Editing a nanobody against ribosome-binding factor A

The target is ribosome-binding factor A from an unclassified member of the Parcubacteria group.

Target sequence: MKHRIDKINELIKRELGTIIERDFDFEGAMVTVLDAQTTKDLARATVVIAVYPFRKAEGVLTLLQARGRYLKGMVNKKINIRTFPDLVFKIDRGSANAERIDKLLDETMRPSRPA

Starting nanobody, numbered sequentially along its chain: DVQLVESGGGVVQPGGSLRLSCVASGYILLGYDLGWYRQAPGKEREKVAHISVDGSTDYADSAKGRFTISRDESKNTVYLQMNSLRPEDTAAYYCRATNVVSGKDYWGQGTLVTVSS

Here is the predicted structure of the unmutated complex.
Amino acid sequence: MKHRIDKINELIKRELGTIIERDFDFEGAMVTVLDAQTTKDLARATVVIAVYPFRKAEGVLTLLQARGRYLKGMVNKKINIRTFPDLVFKIDRGSANAERIDKLLDETMRPSRPA
Amino acid sequence: DVQLVESGGGVVQPGGSLRLSCVASGYILLGYDLGWYRQAPGKEREKVAHISVDGSTDYADSAKGRFTISRDESKNTVYLQMNSLRPEDTAAYYCRATNVVSGKDYWGQGTLVTVSS
Repeated sequence: MKHRIDKINELIKRELGTIIERDFDFEGAMVTVLDAQTTKDLARATVVIAVYPFRKAEGVLTLLQARGRYLKGMVNKKINIRTFPDLVFKIDRGSANAERIDKLLDETMRPSRPA
Repeated sequence: DVQLVESGGGVVQPGGSLRLSCVASGYILLGYDLGWYRQAPGKEREKVAHISVDGSTDYADSAKGRFTISRDESKNTVYLQMNSLRPEDTAAYYCRATNVVSGKDYWGQGTLVTVSS
């Protein structure tokens, strides 16, 4: 049912964002949960994350996927459903493009930086 | 900020066993690769065992089959089970944690293992 899946998506997004911020030290990266989309059969939830600076995105993605069981368990402690979906993480490509544009603007607007 | 404290070293006879522990401050080692290194007198520090965030392990040839690295995230602790100890295992043993996002390393102060009859 659409209402049930939409509710699960919002709960995953909210609770996962809190757990990631609480339990992980990314040491110089900001990580944001942008979206969660769960299949109708509750088998899988695709979680889109933004990472700044983008160069750290691969490391963050690898880490979050490696800890997928931990994250699933912690989120389900809050949501408490019988069949909780497996988490699959994806990096938001929009954040990569925005960061690249910001760097180009910064470099062209600042002629030089003393060391 | 991660601080590591090793324990479990001591004097043991050849063929004996020891279990080293490394407790981390901050409660959470979820985002760290973990390892044990050792340094014998007059020698350079060398890797003994490594466990990645995904749980995969790697061992130095000298440790393979005798030593086992493991971790317990609920206790924020990494272990080295050392069996069939030999005099050449005598060294200071160090715990290492590497943040997988930043690459920053943290080291403990070490615990001494002496294998002697």

Every structure and every effect on binding described here is predicted by computation, not measured.

1. Problem: What do p.Leu30Tyr and p.Tyr32Trp do in CDR1 of the starting binder, our first baseline? Solution: The modelled interaction gets much weaker. In the baseline, Leu30 nestles against the target's Asp23, Phe24, Arg67 and Tyr70, with a backbone hydrogen bond to Arg67, while Tyr32 hydrogen-bonds to the target's Glu27. The variant has no reliable placement. Larger rings may crowd these sites, but either edit could be responsible.

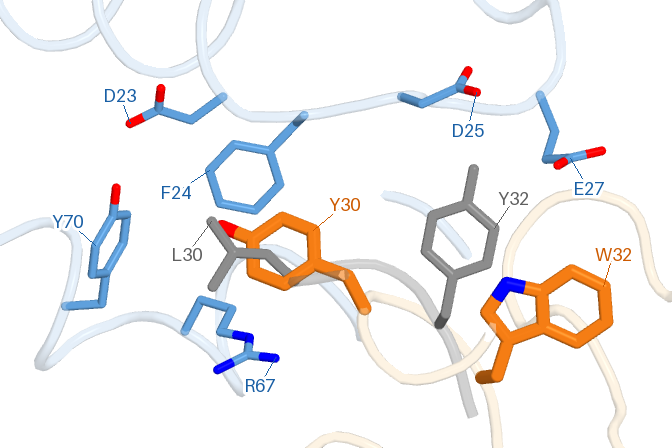
The edits p.Leu30Tyr and p.Tyr32Trp near target Asp23, Phe24, Glu27, Arg67 and Tyr70, with old side chains gray, new ones orange and target residues blue. Only one of the repeated predictions is pictured each time, with dashes for its possible hydrogen bonds; the text follows the consensus of the predictions, so the two can differ.

2. Problem: How does the binder respond to p.Asp54Val in CDR2? Solution: It makes a weaker modelled interaction than the baseline. Aspartate and valine alike only graze the target's Ala66, so the contacts do not explain the loss.

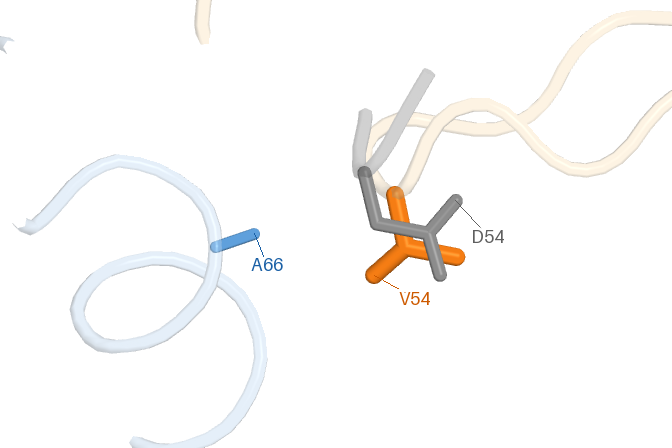
The edit p.Asp54Val beside target Ala66.

3. Problem: What follows from pairing p.Val101Glu with p.Lys104Asn in CDR3? Solution: The modelled interaction weakens sharply. Val101 normally sits against the target's Phe26, Lys56 and Val60, whereas Lys104 only brushes its Glu27. No dependable pose remains. Putting a charge into Val101's largely nonpolar site is a plausible cause, though the edits are not separated.

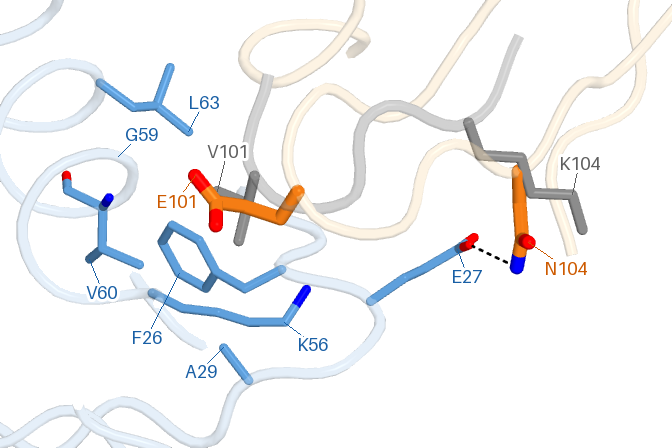
The edits p.Val101Glu and p.Lys104Asn with target Phe26, Glu27, Lys56 and Val60.

4. Problem: Does p.Ser102Ala, which removes a hydroxyl from CDR3, make a difference? Solution: Yes, the modelled interaction gets weaker. Ser102 rests against the target's Glu27 and hydrogen-bonds to it, while the alanine variant cannot be placed with confidence. A small side chain able to donate a hydrogen bond probably suits this carboxylate.

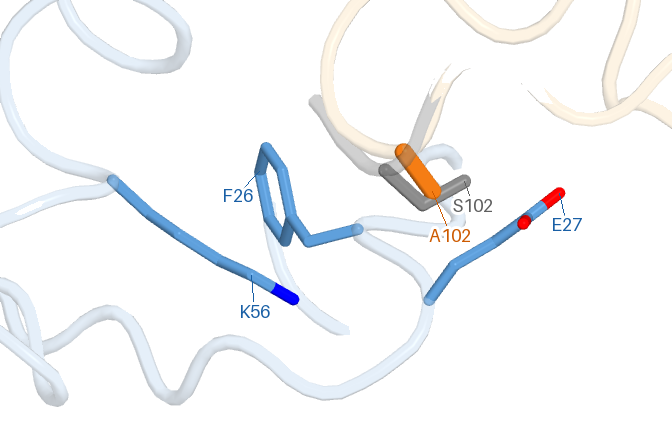
The edit p.Ser102Ala near target Phe26, Glu27 and Lys56.

5. Problem: What is the effect of p.Leu29Ile in CDR1? Solution: The modelled interaction is essentially unchanged. Both isomers make only glancing contact with the target's Arg67, so moving the branch point seems to matter little. The baseline keeps Leu29.

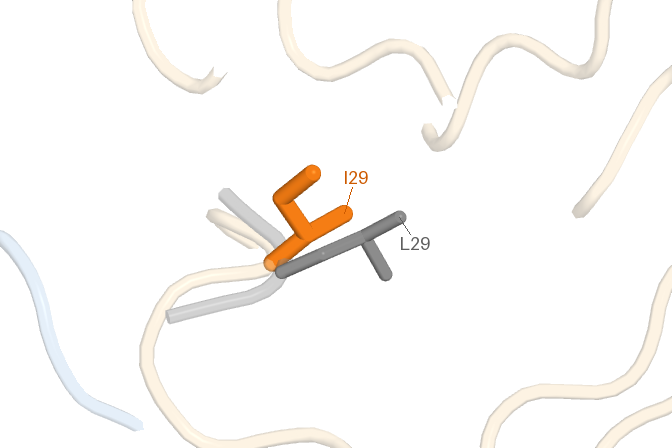
The edit p.Leu29Ile, with no target residue close enough to be drawn.

6. Problem: What happens when p.Val100Phe puts a ring into CDR3? Solution: The modelled interaction gets stronger. Val100 reaches only the target's Leu63, but Phe100 also covers Gly59 and Thr62 on the same helix. Glycine has no side chain, which probably leaves room for a flat ring to lie down and bury more surface. This edit joins the baseline.

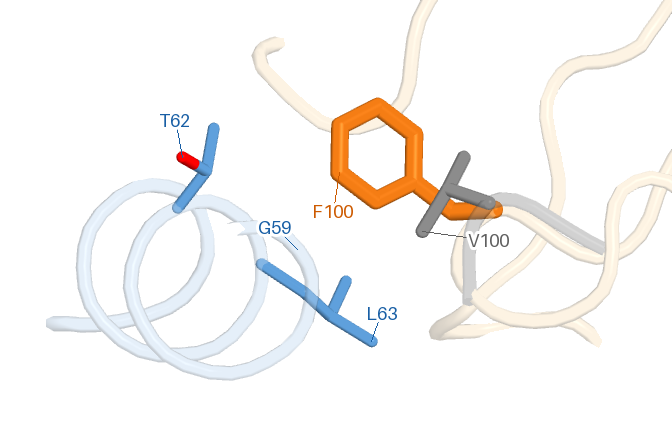
The edit p.Val100Phe with target Gly59, Thr62 and Leu63.

7. Problem: How does p.Val53Glu in CDR2 compare with this baseline? Solution: Its modelled interaction is much weaker. Val53 makes a hydrophobic contact with the target's Leu63, and the glutamate variant finds no convincing pose. A carboxylate pressed against leucine would likely give up water without gaining a bonding partner.

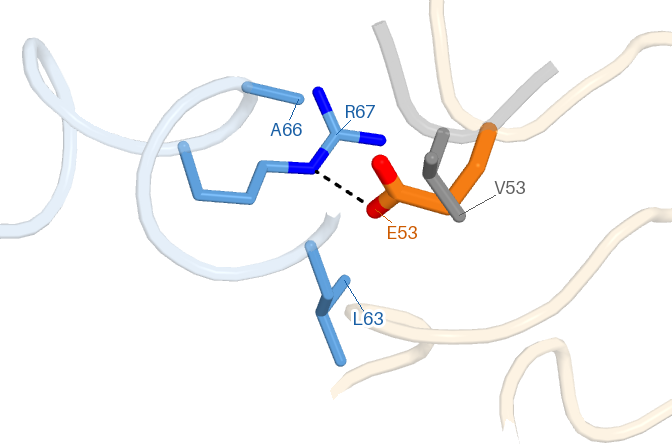
The edit p.Val53Glu near target Leu63, Ala66 and Arg67.

8. Problem: What comes of p.Leu30Lys in CDR1? Solution: The modelled interaction becomes far weaker. Lys30 keeps the backbone hydrogen bond to the target's Arg67 and still lies against Phe24 and Tyr70, but it loses leucine's packing with Asp23 and Arg67. The site appears to depend on leucine's shape, and a positive charge near Arg67 may add to the cost.

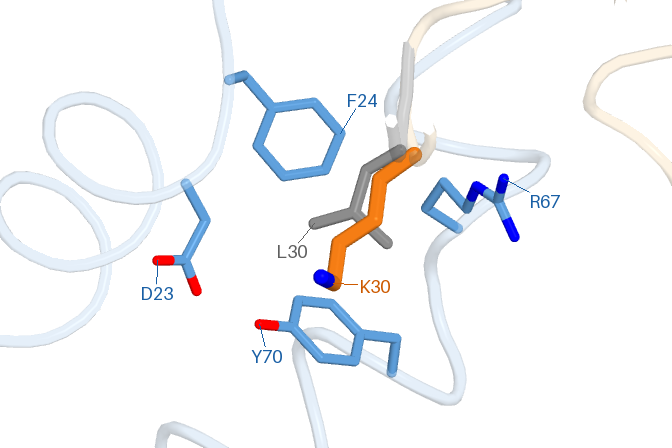
The edit p.Leu30Lys among target Asp23, Phe24, Arg67 and Tyr70.

9. Problem: What does p.Val101Trp do in CDR3? Solution: It makes the modelled interaction much weaker. Valine's fit against the target's Phe26, Lys56 and Val60 gives way to an uncertain pose. Tryptophan is largely nonpolar too, so the likely difficulty is its bulk in a site suited to something compact.

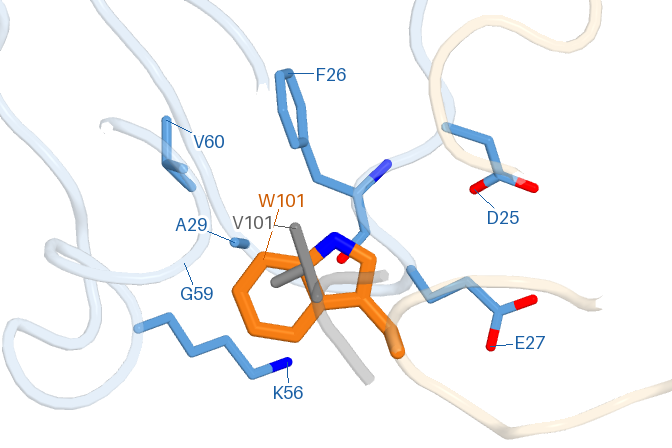
The edit p.Val101Trp near target Phe26, Lys56 and Val60.

10. Problem: How do p.Ser102Asp and p.Tyr106Arg fare together in CDR3? Solution: The modelled interaction weakens greatly. Ser102 and Tyr106 each touch and hydrogen-bond to the target's Glu27, and the variant has no trustworthy pose. Aspartate, like alanine, lacks serine's donor group and may also repel Glu27. Arginine could in principle pair with that glutamate, but its own effect is unknown here.

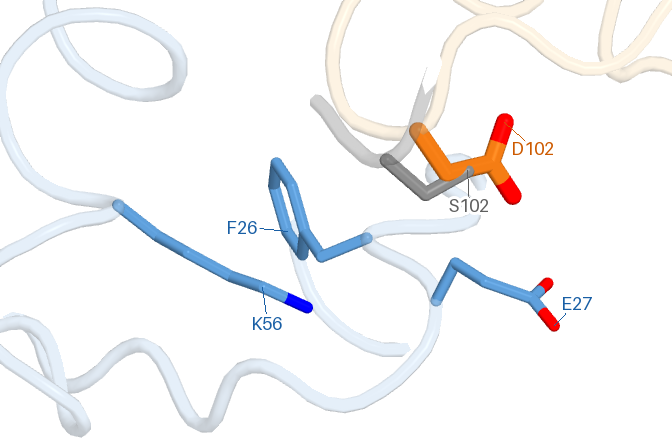
The edit p.Ser102Asp near target Phe26, Glu27 and Lys56.

11. Problem: What about p.Asn99Tyr combined with p.Tyr106Asn, also in CDR3? Solution: A much weaker modelled interaction results. Asn99 hydrogen-bonds to the backbone of the target's Asp25 and lies against Glu27, which Tyr106 also holds. With the residues exchanged, the binder's placement is unresolved. Hydrogen bonds need the right reach and angle, so either edit could disrupt them.

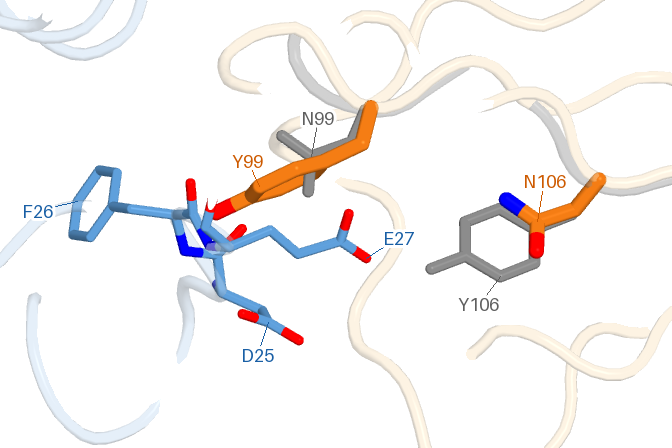
The edits p.Asn99Tyr and p.Tyr106Asn, overlaid on the baseline pose, with target Asp25, Phe26 and Glu27.

12. Problem: What results from p.Leu30Ile in CDR1 alongside p.Phe100Asn in CDR3? Solution: The modelled interaction gets far weaker. Leu30's packing around the target's Phe24 and Tyr70 and Phe100's cover over Gly59, Thr62 and Leu63 are both at stake, and no reliable pose emerges. Altered branching at one site and a small polar group at the other could each contribute.

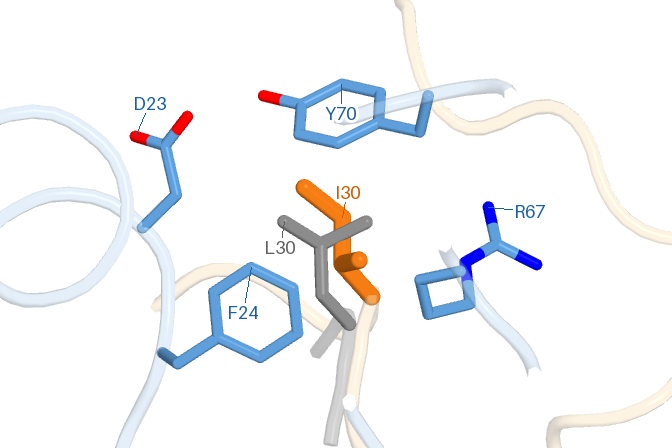
The edit p.Leu30Ile among target Asp23, Phe24, Arg67 and Tyr70.

13. Problem: What does p.Asn99Glu do by itself? Solution: It leaves the modelled interaction much weaker. Asparagine's hydrogen bond to the backbone of the target's Asp25 is replaced by no dependable arrangement. Glutamate is longer, lacks the amide donor and would bring negative charge near the target's Asp25 and Glu27. Together with trial 11, this suggests that a short, neutral amide suits the position.

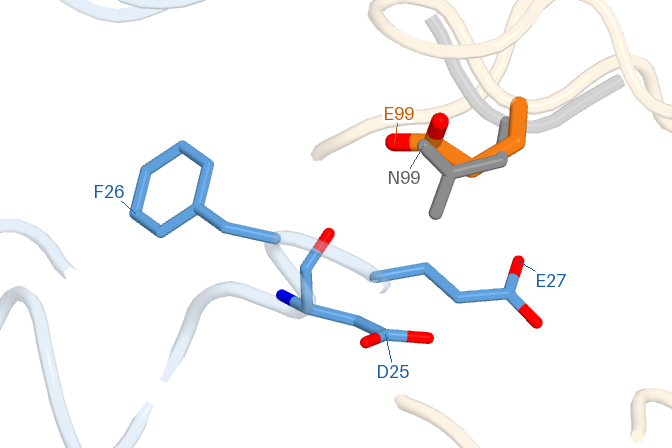
The edit p.Asn99Glu with target Asp25, Phe26 and Glu27.

14. Problem: How does the design respond to p.Val101Asp? Solution: The modelled interaction is far weaker. The variant cannot be confidently placed at the target's Phe26, Lys56 and Val60, where valine fits. Although aspartate might pair with Lys56, the results with glutamate, tryptophan and aspartate together point to a need for a side chain that is both small and nonpolar.

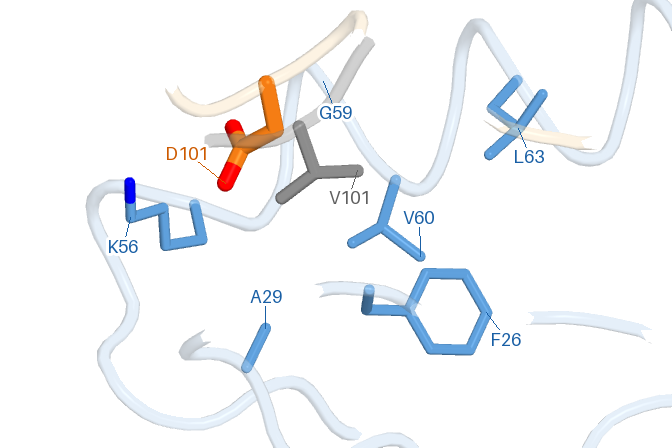
The edit p.Val101Asp, overlaid on the baseline pose, with target Phe26, Lys56 and Val60.

15. Problem: What happens with p.Leu30Ile in CDR1 and p.Gly103Glu in CDR3? Solution: The modelled interaction gets weaker. Ile30 retains the target's Phe24, Arg67 and Tyr70, including the backbone hydrogen bond, but loses Asp23. Neither glycine nor glutamate at binder position 103 makes lasting contact. The cause could be the lost packing or a change in the CDR3 loop's flexibility or charge.

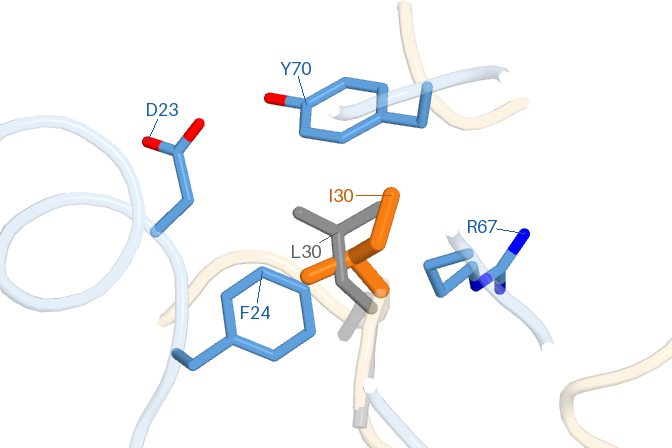
The edit p.Leu30Ile beside target Asp23, Phe24, Arg67 and Tyr70.

16. Problem: What does p.Gly31Ser do in CDR1? Solution: It strengthens the modelled interaction. Gly31 only skims the target's Phe24 and Leu63, whereas Ser31 settles against Asp25 and hydrogen-bonds to its backbone. The binder's Tyr32 gains a hydrogen bond to Asp25 as well. A small polar side chain seems to secure CDR1 against this target loop, and the edit is carried into the baseline.

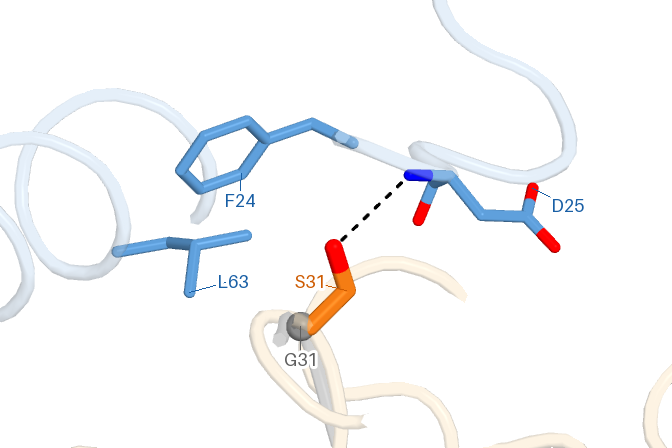
The edit p.Gly31Ser with target Phe24, Asp25 and Leu63.

17. Problem: How do p.Tyr27Val in CDR1 and p.Gly55Phe in CDR2 affect the design? Solution: Together they give a stronger modelled interaction. Tyr27 leans on the target's Asp25, which Val27 scarcely reaches. Meanwhile, Phe55 lies against the target's Arg67, where Gly55 had no persistent contact. Aromatic rings pair well with arginine, making this a plausible source of the gain, but neither edit is tested alone. Both enter the baseline.

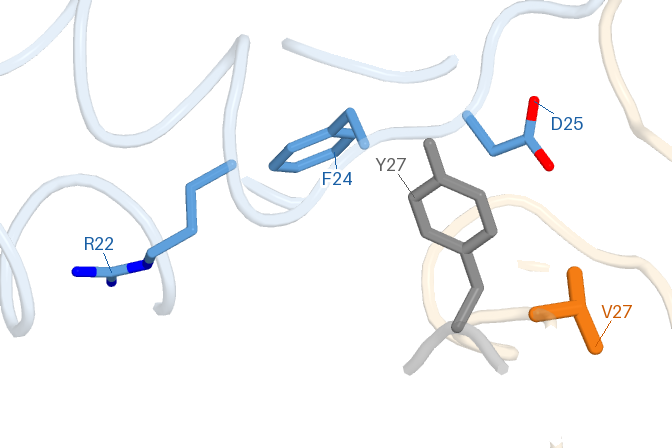
The edit p.Tyr27Val near target Arg22, Phe24 and Asp25.

18. Problem: What is the effect of p.Ser52Ala in CDR2 with p.Phe100Ala in CDR3? Solution: The modelled interaction weakens. Binder position 52 has no sustained target contact before or after. Ala100 loses the ring's contacts with the target's Gly59, Thr62 and Leu63, and the binder's Ser102 loses its hydrogen bond to Glu27. Removing the ring is the likelier cause, in keeping with trial 6, although the other edit may contribute.

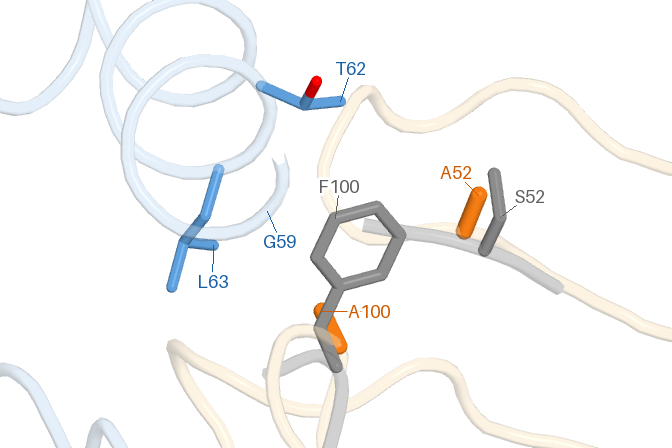
The edits p.Phe100Ala and p.Ser52Ala with target Gly59, Thr62 and Leu63.

The best design is the baseline set in trial 17, carrying p.Tyr27Val, p.Gly31Ser, p.Gly55Phe and p.Val100Phe. Its modelled interaction is much stronger than that of the starting nanobody, and its interface is predicted with confidence.

Final sequence: DVQLVESGGGVVQPGGSLRLSCVASGVILLSYDLGWYRQAPGKEREKVAHISVDFSTDYADSAKGRFTISRDESKNTVYLQMNSLRPEDTAAYYCRATNFVSGKDYWGQGTLVTVSS

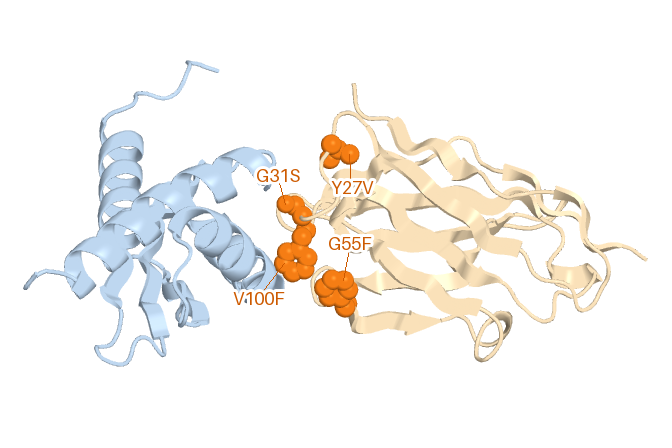
The whole final complex, with the target pale blue, the binder pale orange and the side chains that differ from the start as orange spheres.

On this target's nonpolar patches, the predictions favor side chains matched to the available space. The binder does best with leucine at 30 against the target's Phe24 and Tyr70, valine at 53 against Leu63, a compact valine at 101 against Phe26 and Val60, and a broad phenylalanine at 100 over Gly59, Thr62 and Leu63.

Along the target's acidic loop at Asp25 and Glu27, they favor neutral hydrogen-bonding groups, supplied by the binder's Ser31, Tyr32, Asn99, Ser102 and Tyr106. The target's Arg67 is held by the backbones of binder residues 30 and 53, the ring of Phe55 and a salt bridge from framework Glu73, which no trial edits.

The predictions argue against charge at binder positions 30, 53 and 101, excess bulk at 101, and acidic residues at 99 and 102 facing the acidic loop. They also favor keeping the hydroxyl at 102 and the ring at 100.